# Mutations in a minibinder against an HNH endonuclease

The starting design is a 94-residue minibinder that sets its first two helices, and the loop between them, against an HNH endonuclease. All structures here are computed, and every statement about binding rests on a prediction of the interface rather than a measurement.

Target sequence: MSDFPSAEQQARDLLDRVRDAENILPGTLASDITEELSRLRAQETRIRKLAERAATVRAWSEPDGPTCDEANARNELGEDILSALDTEGEQ

Starting design: SEAREAIIEQAHRILILLKEELPRSPEMIAIHKIHREINRRLAEPRPDPEEVKALVDRFLAGVAPLMPRLPPGARPELERYVRELGAAAEELVA

The predicted pose of the binder on its target:
């Protein structure tokens, strides 16, 4: 085993540091983190819904709606955003 | 051209109908990518009609296995769009 910490040891060290921070102010820190995670998840949900709407925009009849070109562009953008949110590992 | 506009319109209608009726899937993502290529080729100043037709044929080949997954009520509508898209692609190369 080398003198340099392995990736496993580095991850364990990081988790210990998080636990130590929680022990100092555990209730307040945990509550702040939970609130922030909830806000981020709500933001992700809103973005996903917008992307889903963009991905399914239907071209309207000529007088009152996006042209097929405009709808197709929104569909493409919506699908790109959904792919990014799904974190499939590739672009 | 009338054929160009028909291709854009019918391919859009096919894609949206499938997205409305079927869950998102790798097969749906694949046909969307081909659809994107069709639109890009048609946006060029002088699109190669044979290349566009080949892309339309690939698009329709990807659509065909999805048709049995549709509710029976939606299938006649999709079949009409498929026929119209194919006819427009044939007219483009004529």
């Amino acid at each position: 085993m080398s003198d340099f910490p392995s990736a496993e040891q580095q991850a364990r060290d990081l988790l210990d540091r998080v636990r130590d921070a929680e022990n100092i102010l555990p209730g307040t820190l945990a509550s702040d983190i939970t609130e922030e995670l909830s806000r981020l998840r709500a933001q992700e949900t809103r973005i996903r819904k917008l992307a889903e709407r963009a991905a399914t925009v239907r071209a309207w009849s000529e007088p009152d709606g996006p042209t097929c070109d405009e709808a197709n562009a929104r569909n493409e953008l919506g699908e790109d955003i959904l792919s990014a949110l799904d974190t499939e590992g590739e672009q | 051209s009338e054929a160009r506009e028909a291709i854009i319109e019918q391919a859009h209608r096919i894609l949206i109908l499938l997205k409305e009726e079927l869950p998102r899937s790798p097969e749906m993502i694949a046909i969307h990518k081909i659809h994107r290529e069709i639109n890009r080729r048609l946006a060029e100043p002088r699109p190669d009609p044979e290349e566009v037709k080949a892309l339309v044929d690939r698009f329709l080949a990807g659509v065909a296995p999805l048709m049995p997954r549709l509710p029976p009520g939606a299938r006649p509508e999709l079949e009409r769009y498929v026929r119209e898209l194919g006819a427009a692609a044939e007219e483009l190369v004529a």

On binder helix 1, H12, I16 and E20 meet the target stretch from T56 to A59, which is mostly loop. Binder K19, R24, R36 and R40 form salt bridges along an acidic target helix bearing E76, E79, D80 and D86. Below, residues belong to the binder unless marked as the target's.

## H12V and I16Q

H12 rests against target R58, A59 and C68 and hydrogen-bonds to target N72 and the A59 backbone, while I16 touches target T56 and R58. The variant is predicted to bind more weakly than the start. The model cannot place it reliably. Valine lacks histidine's hydrogen-bonding groups and glutamine is more polar than isoleucine, so either mutation could be responsible.

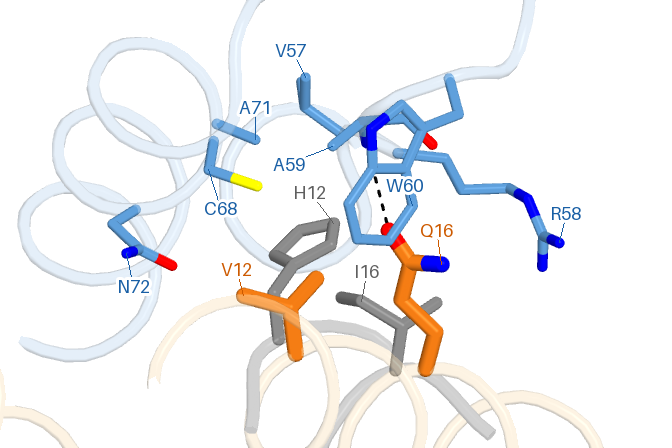
H12V and I16Q near target R58, A59 and N72, with old side chains gray, new ones orange and target residues blue. Each close-up shows one of several predicted models, with close polar atoms joined by dashes; the discussion ignores those that don't recur across predictions.

## E9Y

E9, on helix 1, lies against target C68. With tyrosine here, predicted affinity is higher, and the variant becomes the current lead. Y9 contacts target W60, suggesting that an aromatic ring suits this partly nonpolar patch better than a carboxylate does.

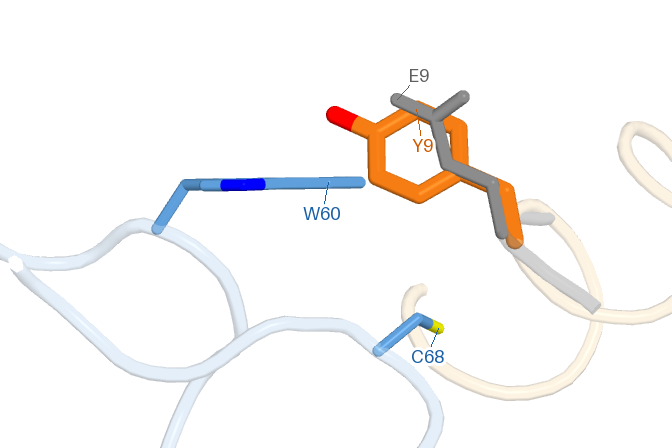
E9Y beside target W60 and C68.

## E20K and R36Y

E20 forms a salt bridge with target R58, and R36, on helix 2, pairs with target E76 and D80. The calculation strongly disfavors this variant and finds no dependable pose. K20 may repel target R58, and tyrosine cannot replace arginine's charge, but the two effects are not separated.

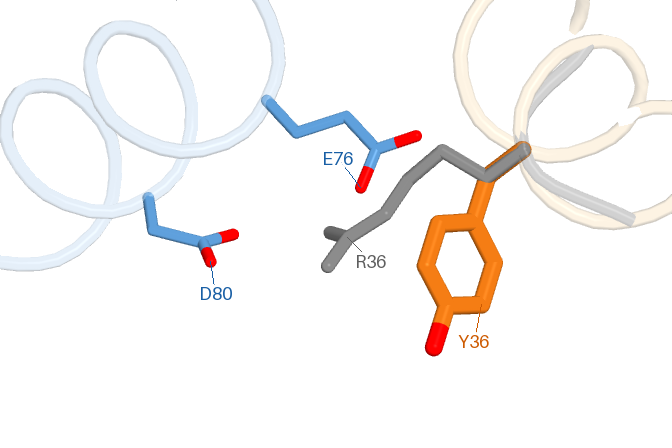
R36Y, overlaid on the earlier design's pose, near target E76 and D80.

## H12G

H12 links the target's loop to its helix through hydrogen bonds to target A59 and N72. The glycine variant is predicted to bind far more weakly, and its placement is uncertain. Removing the side chain probably forfeits both bonds and the surrounding packing, and glycine may also loosen helix 1.

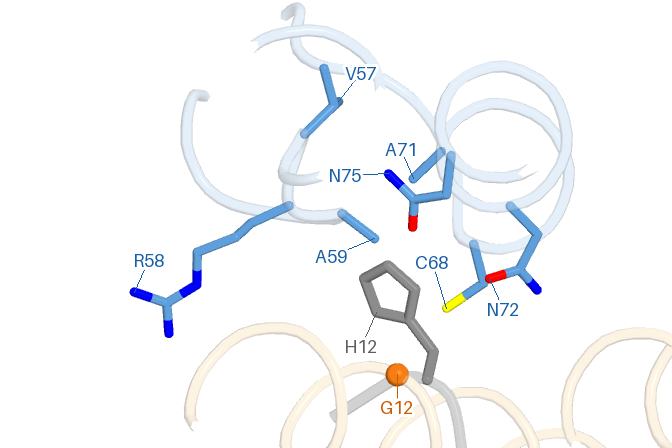
H12G among target R58, A59, C68 and N72.

## I16V and R36E

I16 sits against target T56 and R58, while R36 bridges to target E76 and D80. Predicted affinity is much lower, and no reliable complex emerges. A glutamate facing two carboxylates is a plausible cause, although the shorter valine may contribute.

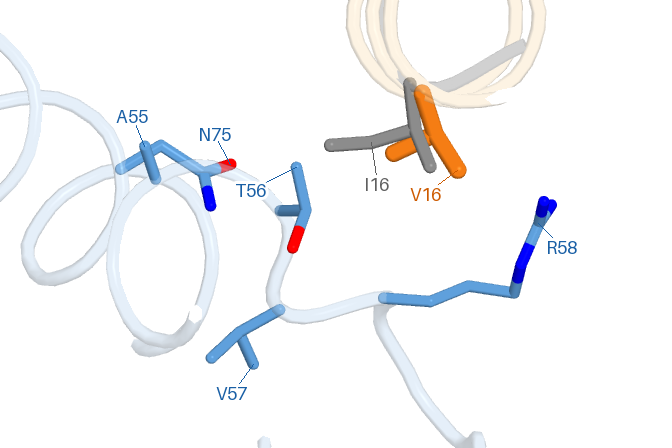
I16V, overlaid on the earlier design's pose, near target T56 and R58.

## I8F

I8, on helix 1, contacts target C68. By the model, the phenylalanine variant is less likely to bind. F8 keeps that contact, but K19 loses its hydrogen bond to the target A55 backbone and its packing against target E79. The bulkier ring may nudge the helix out of position.

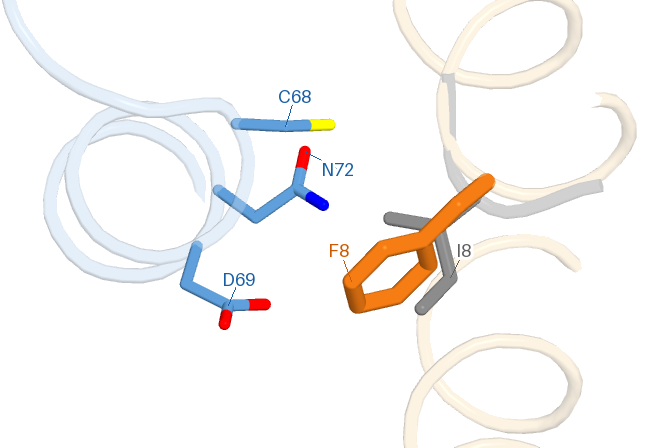
I8F beside target C68, D69 and N72.

## H35E and R36Y

On helix 2, H35 grazes target N72, and R36 pairs with target E76 and D80. This variant is predicted to bind much more weakly. It has no trustworthy pose, but adding a negative charge and removing a positive one probably suits the acidic target helix poorly.

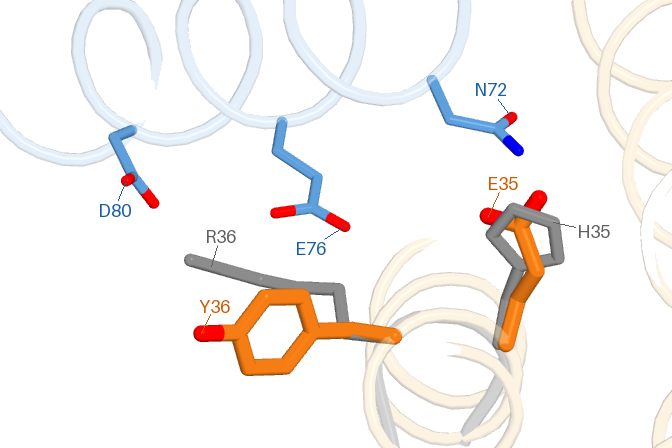
H35E and R36Y, overlaid on the earlier design's pose, near target N72, E76 and D80.

## I8V and E50R

I8 touches target C68, whereas E50, on helix 3, has no lasting contact with the target. The calculation favors the pair, and both join E9Y in the current lead. V8 still meets target C68 and R50 stays off the interface, so the contacts do not explain the gain. Reduced bulk or a more positive net charge might help.

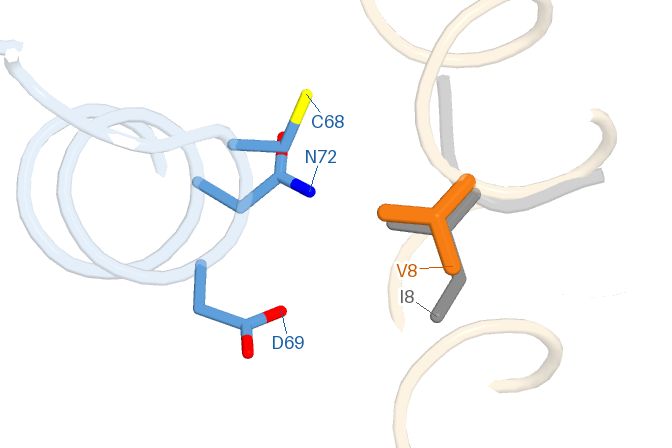
I8V beside target C68, D69 and N72.

## N39I

N39, on helix 2, only brushes target N72 and E76. Predicted affinity is far lower with isoleucine. I39 retains a faint contact with target N72, and Y9 picks up target W60, a contact that comes and goes between models. However, H12 no longer rests on target R58, and K19 loses its bond to target A55. The β-branched side chain may disturb how the helices seat.

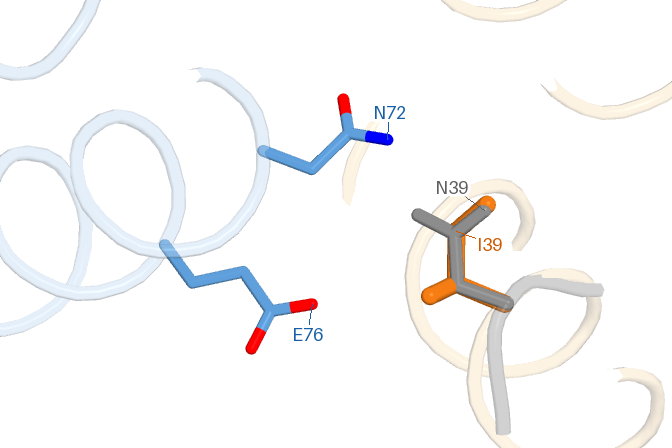
N39I near target N72 and E76.

## Y9W and K19R

In the current lead, Y9 lies against target C68. K19 hydrogen-bonds to the target A55 backbone, touches target T56 and pairs with target E79. The variant is disfavored by the calculation. W9 spreads over target A59, W60, S61 and C68, but R19 keeps only the salt bridge, I16 leaves target R58, and H32 moves from target N75 to E76. The broader aromatic contact apparently does not offset these changes.

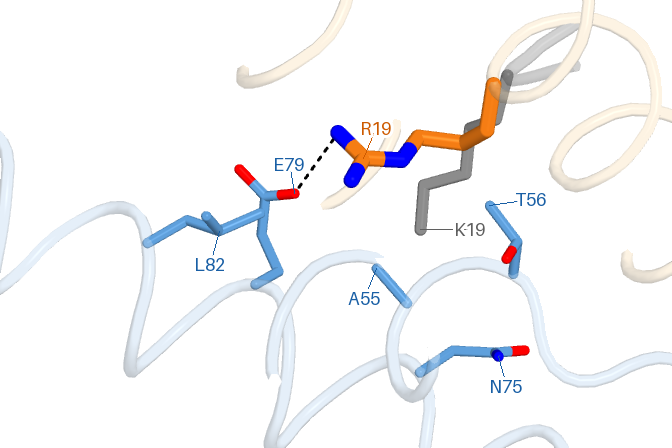
K19R near target A55, T56 and E79.

## A6E

A6, early in helix 1, makes no persistent contact with the target. Predicted affinity is essentially unchanged, and the mutation is not kept. E6 also stays clear of the target, which probably explains the tolerance.

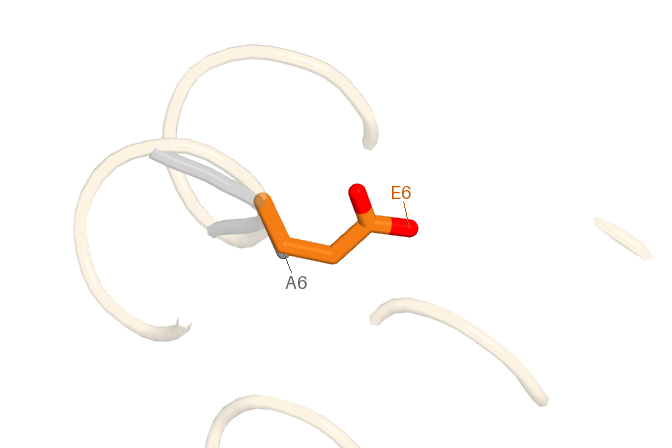
A6E, with no target residue close enough to be drawn.

## R24K

From the binder's loop, R24 forms salt bridges with target E79 and D86 and leans on target L82. The lysine variant is much less likely to bind, by the model. K24 reaches only target D86, H32 loses target N75, and R36 trades its salt bridge with target E76 for a hydrogen bond to that residue's backbone. Charge alone seems insufficient without arginine's reach and broad guanidinium group.

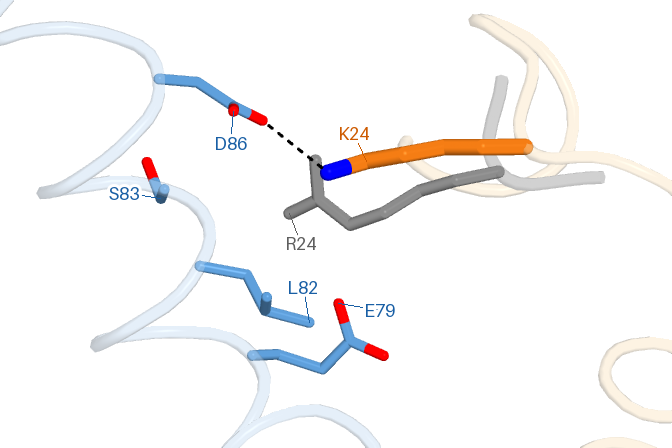
R24K near target E79, L82 and D86.

## M28R and H35N

On helix 2, M28 has no stable target contact and H35 lightly touches target N72. The variant is predicted to bind more tightly, and both mutations enter the current lead. R28 adds a salt bridge to target E79, N35 hydrogen-bonds to target N72, and H32 gains contact with target E76. Either new polar interaction could account for the improvement.

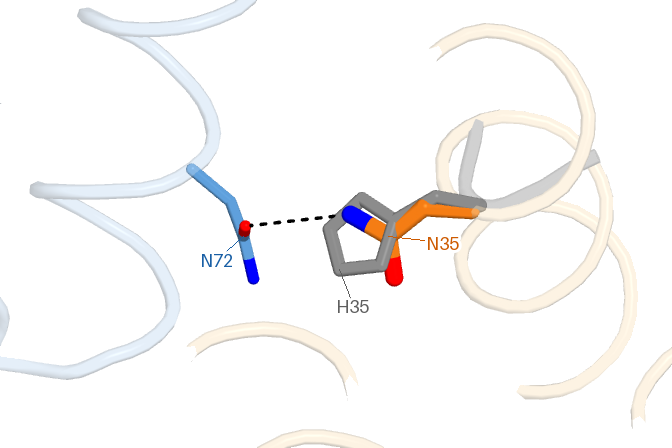
H35N beside target N72.

## V8A and N39L

V8 now only skims target C68, D69 and N72, and N39 grazes target N72. The calculation rates the variant about level with the current lead, which is retained. A8 remains peripheral, while L39 settles against target N72 and N35 loses its hydrogen bond there. Gain and loss may cancel, and leucine may fit the helix better than isoleucine did.

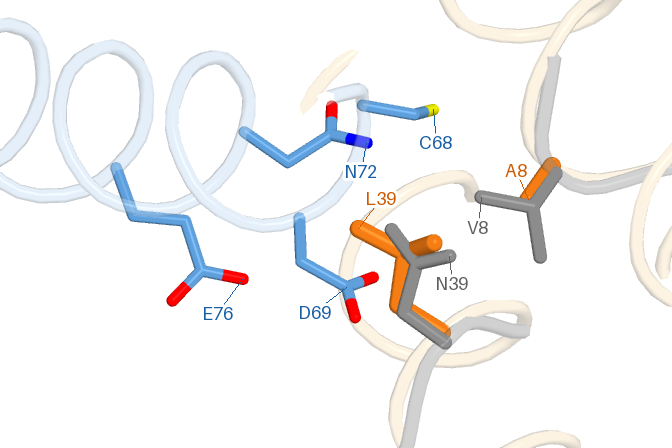
V8A and N39L near target C68, D69, N72 and E76.

## R24G and N39Q

R24 engages target E79, L82 and D86, whereas N39 has only slight contact with target N72. Predicted affinity falls sharply, and the model settles on no clear pose. Given the R24K result, losing arginine is the likelier cause, though N39Q is not tested alone.

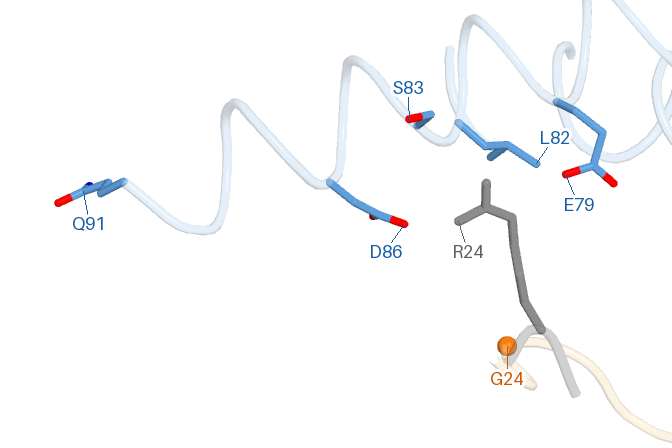
R24G near target E79, L82 and D86.

## Y9Q and H32Y

Y9 contacts target C68, and H32, on helix 2, lies against target E76 and E79. The pair is strongly disfavored. Q9 scarcely reaches target C68. Y32 keeps histidine's partners, but K19 loses its packing on target E79, R28 its salt bridge there, and N35 its bond to target N72. The larger ring may crowd its neighbors, compounding the reduced contact at position 9.

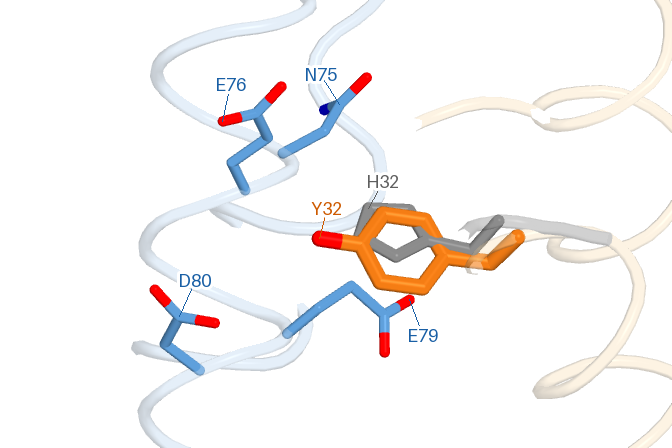
H32Y near target N75, E76, E79 and D80.

## Y9E and H32N

Y9 again starts against target C68, and H32 against target E76 and E79. This variant is predicted to bind far more weakly. The binder shifts, with E9 forming a salt bridge to target R58 and N32 hydrogen-bonding to target E79 and the A55 backbone. R24 and R36 also gain hydrogen bonds, but H12 loses its bonds to target A59 and N72. The new interactions appear not to compensate for dislodging H12.

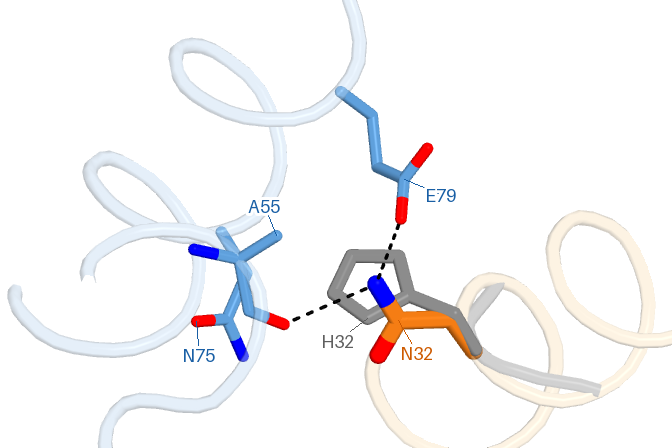
H32N near target A55, N75 and E79, with the old binder overlaid on the new pose.

## The design with I8V, E9Y, M28R, H35N and E50R

The best design carries these five mutations. It is predicted to bind much more tightly than the start, and its interface is modelled with confidence.

Final design: SEAREAIVYQAHRILILLKEELPRSPERIAIHKINREINRRLAEPRPDPREVKALVDRFLAGVAPLMPRLPPGARPELERYVRELGAAAEELVA

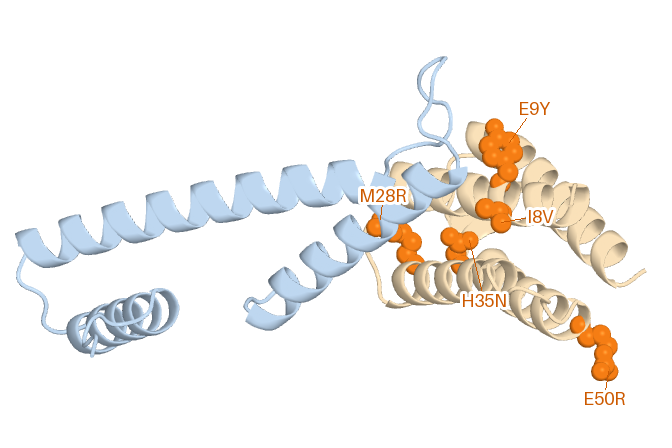
The final complex, with the target pale blue, the binder pale orange and side chains that differ from the start as orange spheres.

The predictions favor a binder that presents positive side chains to the acidic target helix: K19 and R28 at target E79, R36 at target D80, and specifically arginine at position 24, spanning target E79 and D86. At the target's loop they favor histidine at position 12, which in the final model bonds to the target A59 backbone and to target N72 and N75. Nonpolar I16 and acidic E20 complete the contact with target R58, though neither is tested alone.

Around this core, the calculation prefers tyrosine to glutamate at position 9 and a modest side chain at position 8. Evidence from paired mutations also supports histidine at 32 and asparagine at 35. The predictions argue against removing H12 or R24, placing acids at 35 or 36, and introducing phenylalanine at 8 or isoleucine at 39. Added contacts are not favored when they come at the expense of those made by H12 and K19.